A nanobody against a SAM domain-containing protein

The surface this nanobody covered was made of short stretches of helix, the loops beside them and the tail of the chain. It offered tyrosine rings, exposed backbone around a glycine, and a polar patch that included an aspartate. The target was a SAM domain-containing protein from Euteleostomi, possibly just one domain of it.

Target sequence: MRLTSGSETEDPVTPELSSGTVEEWLEAIKMGQYKEHFSNAGYVTLDSVIYINSSDLGNMGVTLVGHQKKILTSIQSLQTQGTHVQV

Starting nanobody: QVQLQESGGGLVQAGGSLRLSCAASGSSFSILYTGWYRQAPGKEREFVAGIHRDGRTVYADSVKGRFTISRDNDTVYLQMNSLKPEDTAVYYCAAVIRDSSSGSSYTQYWGQGTQVTVSS

Every structure and binding outcome here came from computational prediction, and none was measured. Numbering runs sequentially along each chain and follows no antibody scheme.

At the start, the binder gathered Leu32 and Tyr33 of CDR1, His52 of CDR2 and Val96 of CDR3 around target Tyr51. CDR2 also made polar contacts with target Tyr43, Asn53 and Asp56. CDR3 lay along target Asn40 to Val44, and framework Phe47 rested on target Val87. Each round began from the best design so far.

In round 1, p.Asp54Ser in CDR2 was predicted to be unfavorable for binding. The aspartate had hydrogen-bonded to target Asn53. Serine is shorter and uncharged, so it may have been a poorer partner for that amide, although the variant could not be placed reliably enough to tell.

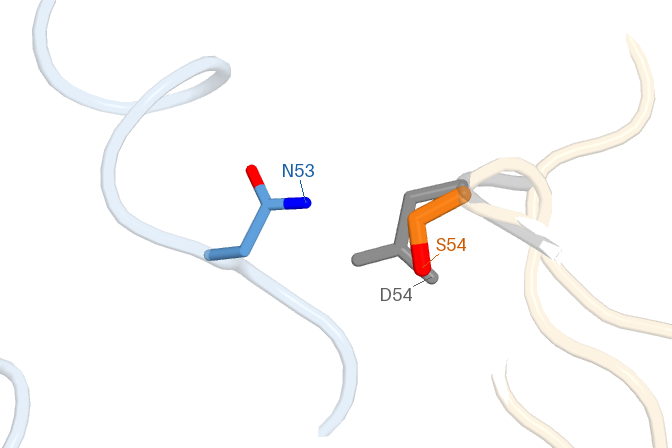
p.Asp54Ser laid onto the earlier pose, with the old side chain gray, the new one orange and target Asn53 blue. These views use one predicted model apiece and draw its polar contacts as dashes; the text counts only contacts that most of the models share.

In round 2, the binder bearing p.Tyr106Phe in CDR3 was predicted to fall far below the best design so far. Tyr106 had lain against target Gly42 and Tyr43, with a backbone-to-backbone hydrogen bond to Gly42. Removing just the hydroxyl left no dependable pose. That suggested the hydroxyl mattered, though the contacts did not show why.

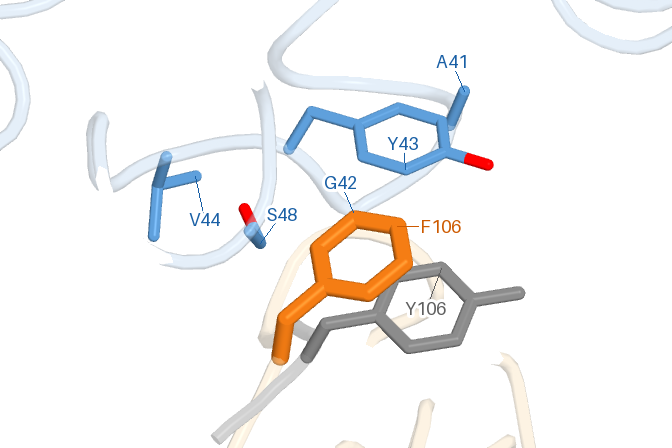
p.Tyr106Phe on the earlier pose, near target Gly42 and Tyr43.

After p.Ser104Thr/p.Ser105Gln in round 3, predicted affinity dropped sharply. In CDR3, Ser104 had only grazed target Gly42, while Ser105 sat against Gly42 and Val44. Larger side chains may have crowded this close approach, but the new arrangement was uncertain and neither substitution could be blamed alone.

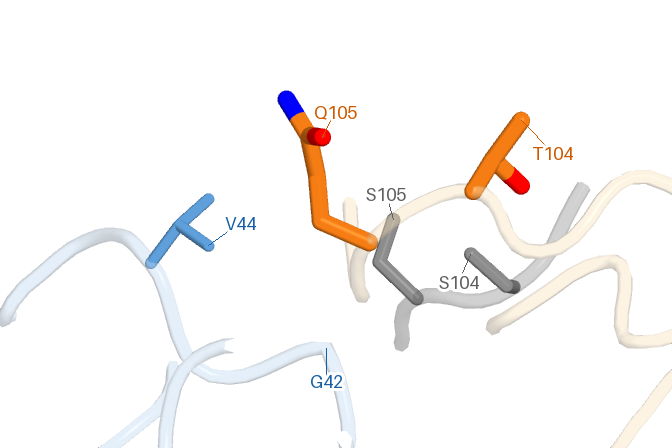
p.Ser104Thr/p.Ser105Gln with target Gly42 and Val44.

Round 4, p.Tyr59Phe/p.Arg98Met, was computed to be strongly unfavorable. Tyr59 in CDR2 had no lasting target contact, whereas Arg98 in CDR3 had hydrogen-bonded to the backbone of target Asn40 and Ala41. A methionine side chain cannot donate such bonds, making it the likelier cause, although no trustworthy pose emerged.

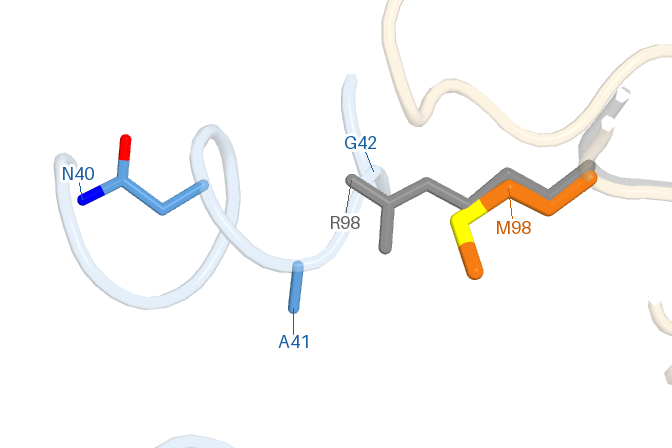
p.Arg98Met on the earlier pose, near target Asn40, Ala41 and Gly42.

The round 5 binder, bearing p.Arg56Phe/p.Tyr106Thr, badly underperformed the best design so far in the prediction. Arg56 in CDR2 had merely brushed target Asn53, while threonine at 106 removed the ring that covered target Gly42 and Tyr43. The missing ring seemed the greater cost, but the pose was unresolved and the effects inseparable.

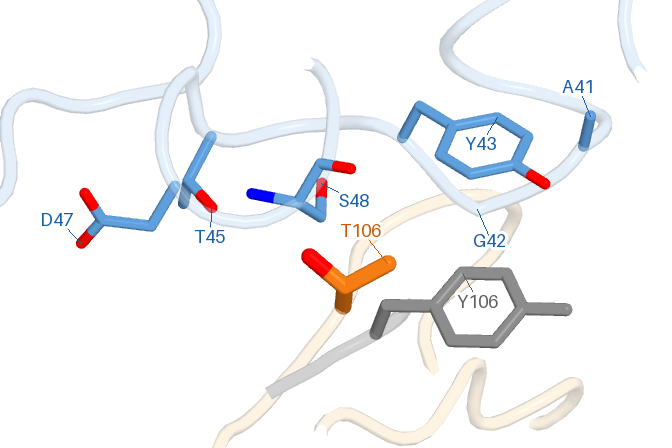
p.Tyr106Thr on the earlier pose, beside target Gly42 and Tyr43.

After p.Arg53Gln/p.Val58Asp in round 6, the binder showed a large loss in modelled affinity. Arg53 in CDR2 had formed a salt bridge with target Asp56 and a hydrogen bond to target Tyr43, and binder Val58 had just reached target Val87. Glutamine gave up the positive charge, and aspartate put a negative one near a hydrophobic side chain. Either could explain why no convincing pose was found.

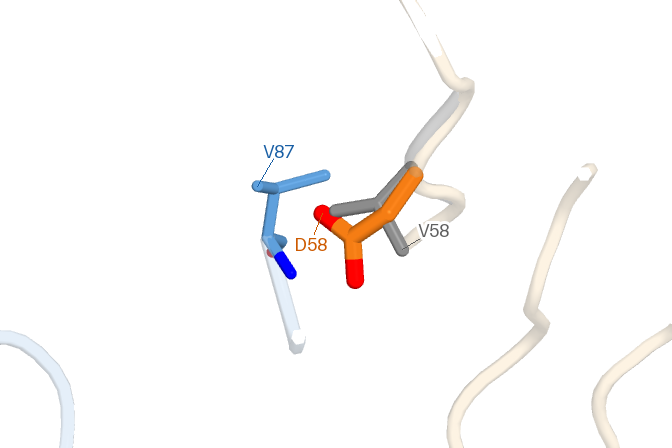
p.Val58Asp on the earlier pose, near target Val87.

In round 7, p.Tyr106His was predicted to be highly unfavorable. Histidine kept an aromatic ring, but a smaller, more polar one, and the binder's placement became unclear. A ring alone apparently could not reproduce the fit of tyrosine against target Gly42 and Tyr43.

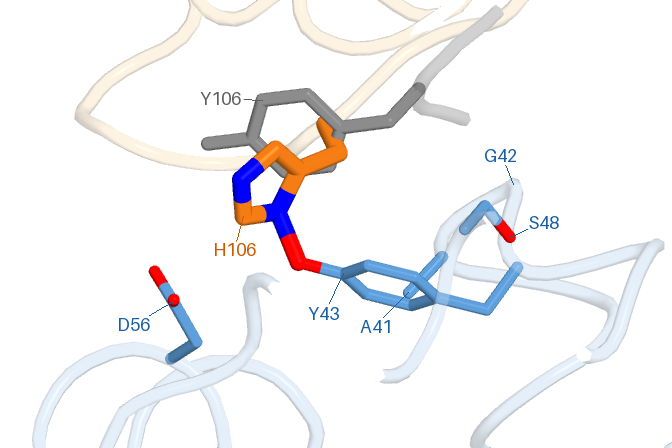
p.Tyr106His with target Gly42, Tyr43 and Ser48.

In round 8, the binder bearing p.Arg56Tyr/p.Ser100Leu was predicted to outperform the best design so far, and both substitutions were carried forward. Binder position 56 traded a glancing contact with target Asn53 for one with Val87, while position 100 in CDR3 had no persistent contact before or after.

The larger changes lay elsewhere, because the pose shifted. Binder His52 left target Tyr51, settled against Asn53 and hydrogen-bonded to both Asn53 and Asp56. Meanwhile, binder Arg98 lost its packing against target Ala41, and binder Ser105 its packing against target Gly42. The new histidine bonds plausibly outweighed those losses, but which substitution brought them about remained open.

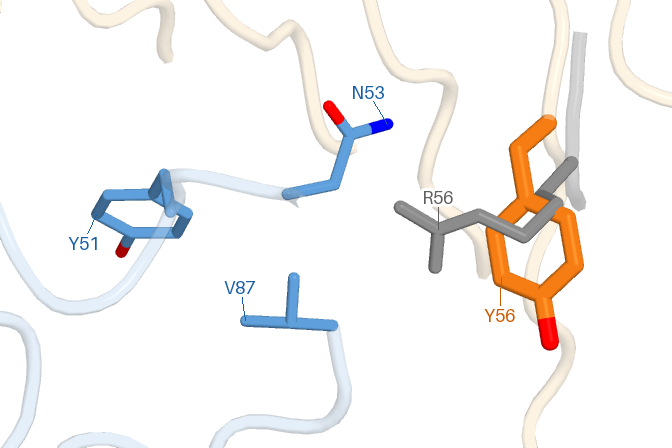
p.Arg56Tyr with target Tyr51, Asn53 and Val87.

After p.Ser104Tyr in round 9, expected affinity fell far below that of the new best design. The serine had scarcely met target Gly42, so there was little direct contact to lose. The variant had no reliable pose, perhaps because a bulky ring disturbed the way CDR3 lay along the target.

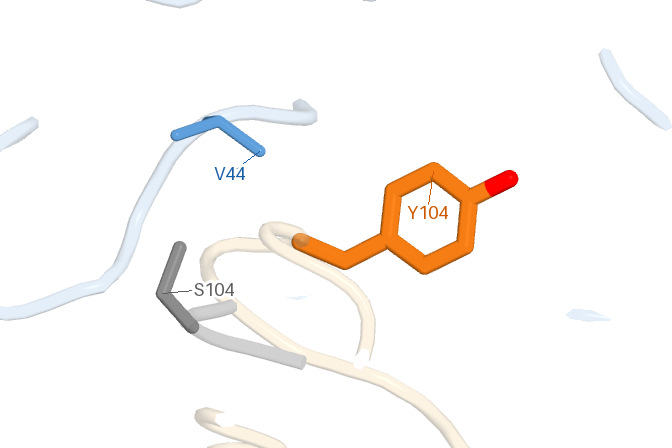
p.Ser104Tyr on the earlier pose, near target Val44.

Round 10, p.Arg98Lys/p.Ser105Gln, came out unfavorable in the prediction. Lysine kept the hydrogen bond to the backbone of target Ala41 but lost the one to Asn40, along with the packing against Gly42. Glutamine kept the contact with target Val44 and added Gly42. Arginine's broad guanidinium probably spanned neighboring carbonyls better than a single amine could, though the glutamine may have shared the blame.

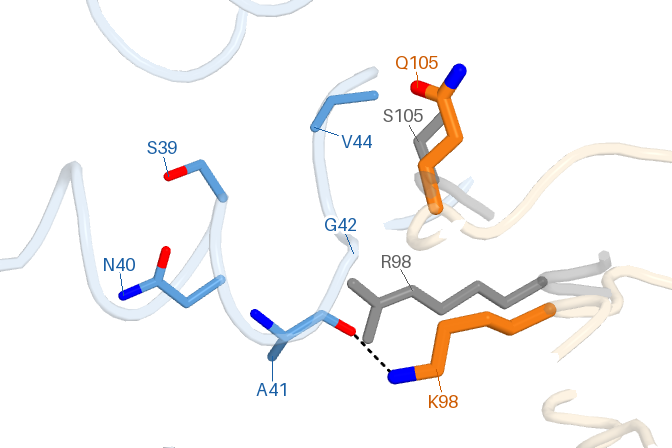
p.Arg98Lys/p.Ser105Gln with target Asn40, Ala41, Gly42 and Val44.

The binder bearing p.Ser104Arg in round 11 was computed to underperform the best design so far. The serine's faint contact with target Gly42 disappeared, and the arginine found no steady partner. Binder Arg98 regained its packing against target Ala41, but that did not compensate. Serine may have mattered more to the shape of the loop than to any contact.

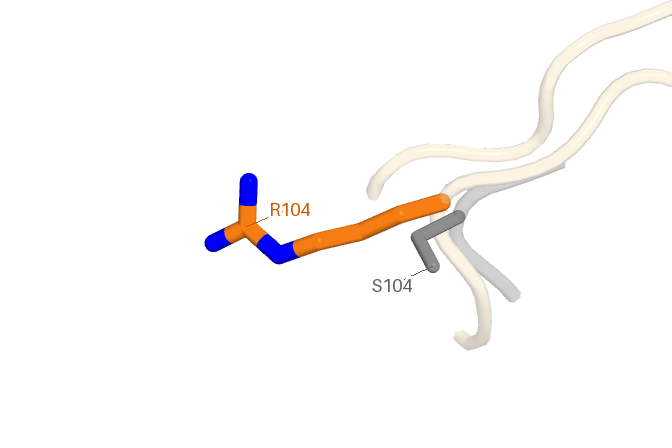
p.Ser104Arg, with no target residue close enough to draw.

After p.Tyr106Glu in round 12, predicted affinity fell steeply. A flexible, charged side chain replaced the flat ring against target Gly42 and Tyr43, and the binder could not be placed with confidence. Glutamate presumably offered less packing surface and was costly to withdraw from water.

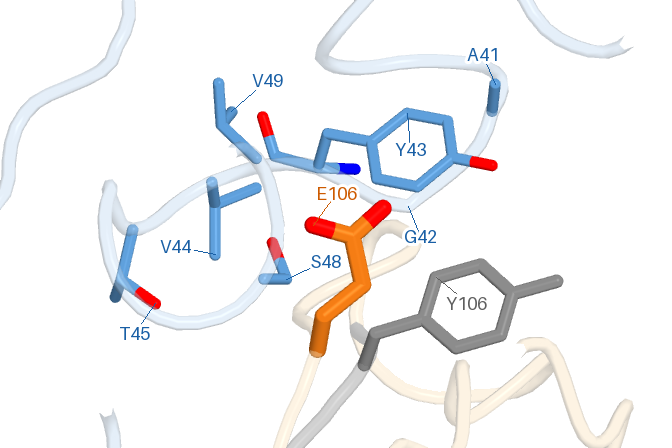
p.Tyr106Glu on the earlier pose, near target Gly42, Tyr43 and Val44.

In round 13, p.Asp54Ser/p.Ser104Pro was modelled as very unfavorable. The first substitution, already harmful in the starting design, removed the carboxylate that bonded to target Asn53. Proline may also have constrained the CDR3 backbone near target Gly42, but there was no clear pose in which to check this.

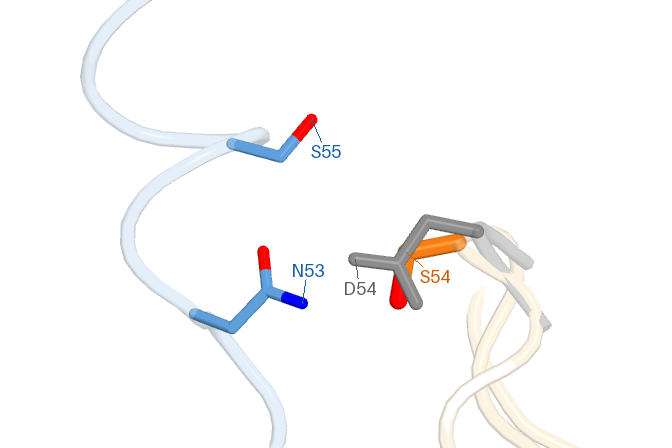
p.Asp54Ser on the earlier pose, near target Asn53 and Ser55.

The round 14 binder, bearing p.Arg98Trp/p.Ser104Asn, was predicted to trail the best design so far by a wide margin. A rigid indole with a single donor seemed ill suited to replace arginine's bonds to the backbone of target Asn40 and Ala41. Asparagine also added bulk near target Gly42, so the cause, like the pose, stayed uncertain.

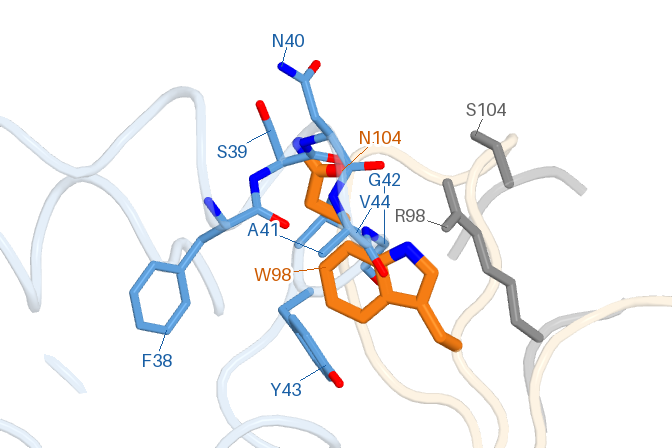
p.Arg98Trp/p.Ser104Asn on the earlier pose, along target Phe38 to Val44.

After p.Tyr33Leu in round 15, computed affinity was much lower. In the best design so far, this CDR1 tyrosine lay against target Tyr51 and Val87 and hydrogen-bonded to the backbone of Gln86. The variant took a different pose, in which leucine met target Ser48 and Tyr51 but had neither contact with the tail. Tyrosine's length and polar tip probably helped orient the binder by linking helix and tail.

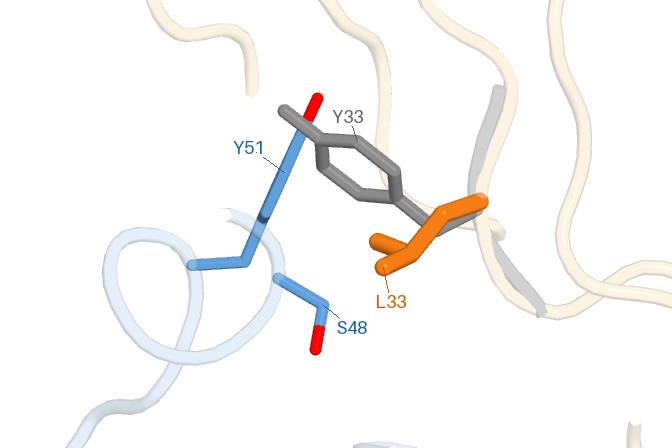
p.Tyr33Leu near target Ser48 and Tyr51, with the old binder laid onto the new pose.

Round 16, p.Leu32Ile in CDR1, was strongly unfavorable in the prediction. Leucine had rested on target Tyr51, and its isomer gave no well-defined complex. Isoleucine is similarly hydrophobic but branches closer to the backbone, so shape seemed to matter beside that ring.

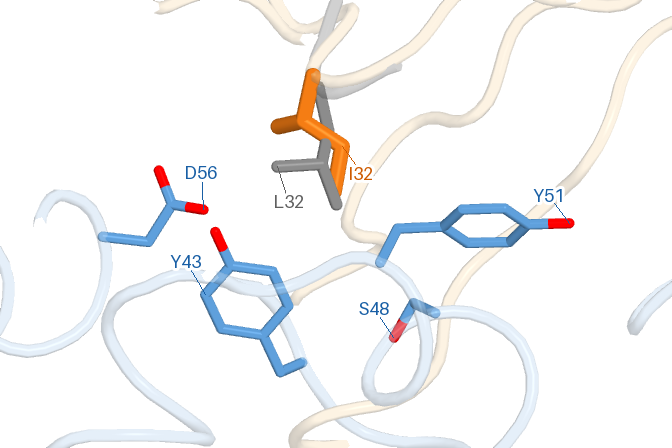
p.Leu32Ile on the earlier pose, near target Tyr43 and Tyr51.

In round 17, the binder bearing p.Leu32Ala/p.Arg98Tyr was predicted to do far worse than the best design so far. Alanine removed most of the side chain that met target Tyr51, and tyrosine replaced the guanidinium facing target Asn40 and Ala41. Either loss might have been enough to leave the pose undetermined.

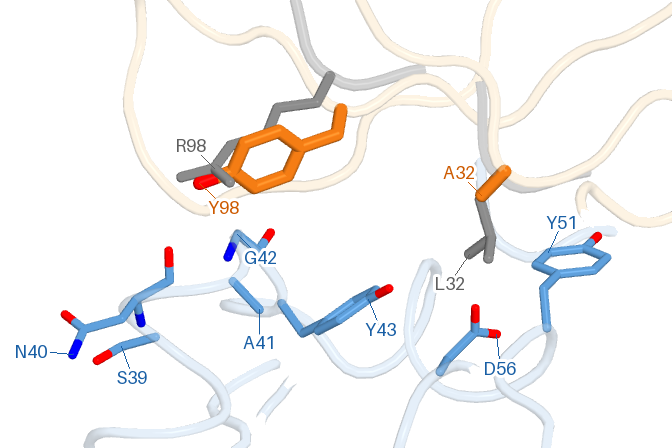
p.Leu32Ala/p.Arg98Tyr on the earlier pose, near target Asn40, Ala41 and Tyr51.

After p.Tyr56Ser in round 18, the binder gained predicted affinity over the best design so far, and the substitution was kept. Tyrosine's light contact with target Val87 gave way to a light one between serine and target Asn53. Across the interface, binder Ser105 recovered its packing against target Gly42. A small residue at this edge may have let the loops settle better, since its own contact hardly explained the gain.

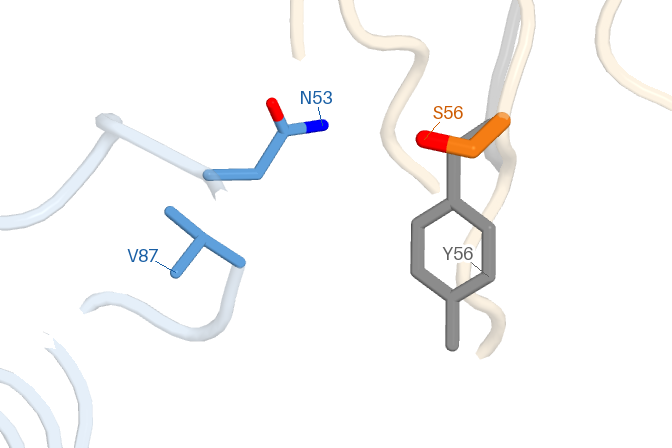
p.Tyr56Ser with target Asn53 and Val87.

In round 19, p.Tyr106Gly was computed to be severely unfavorable. Glycine could in principle still make the backbone hydrogen bond to target Gly42, but it had no side chain to lay against target Tyr43 and probably loosened CDR3. No credible pose remained.

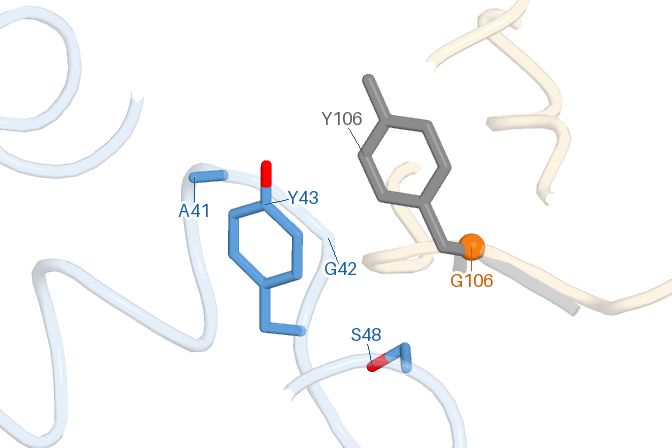
p.Tyr106Gly on the earlier pose, near target Gly42 and Tyr43.

The best design overall came from round 18 and differed from the start by p.Arg56Ser/p.Ser100Leu. It was predicted to be far better than the starting nanobody, with moderate confidence in its interface.

Final nanobody: QVQLQESGGGLVQAGGSLRLSCAASGSSFSILYTGWYRQAPGKEREFVAGIHRDGSTVYADSVKGRFTISRDNDTVYLQMNSLKPEDTAVYYCAAVIRDLSSGSSYTQYWGQGTQVTVSS

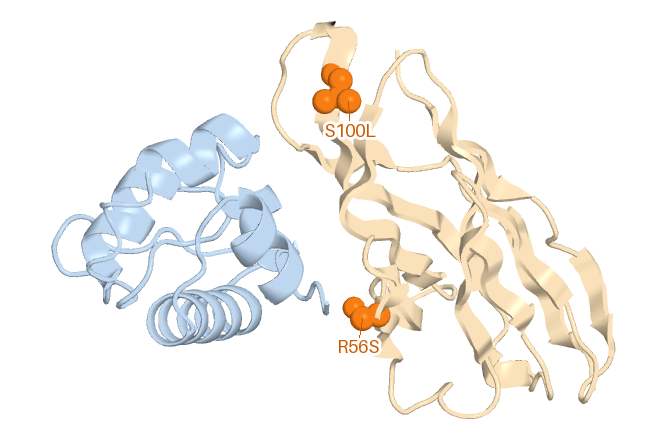
The final complex, with the target pale blue, the binder pale orange and side chains that differ from the start as orange spheres.

Taken together, the predictions favored a binder with closely fitted side chains around the two target tyrosines. Binder Leu32 met both Tyr43 and Tyr51, and binder Tyr33 spanned Tyr51 and Val87. Binder Val96 and Gln108, neither of them varied, added packing and a hydrogen bond, respectively, at Tyr51. Along target Asn40 to Val44, the preference was for arginine at binder position 98 to bond to the backbone, a complete tyrosine at 106, and small serines at 104 and, less certainly, 105.

At the polar patch, the favored CDR2 had His52 bonding to target Asn53 and Asp56, a positive Arg53 paired with target Asp56, and Asp54 bonding to target Asn53 and Ser55. The gains came from substitutions at the margins, where serine was preferred to tyrosine at binder position 56 and the contribution of Leu100 was never isolated. The predictions argued against bulk at binder position 104, against removing the charges at 53, 54 or 98 (though only 54 was tested alone), and against even conservative substitutions at 32 and 106.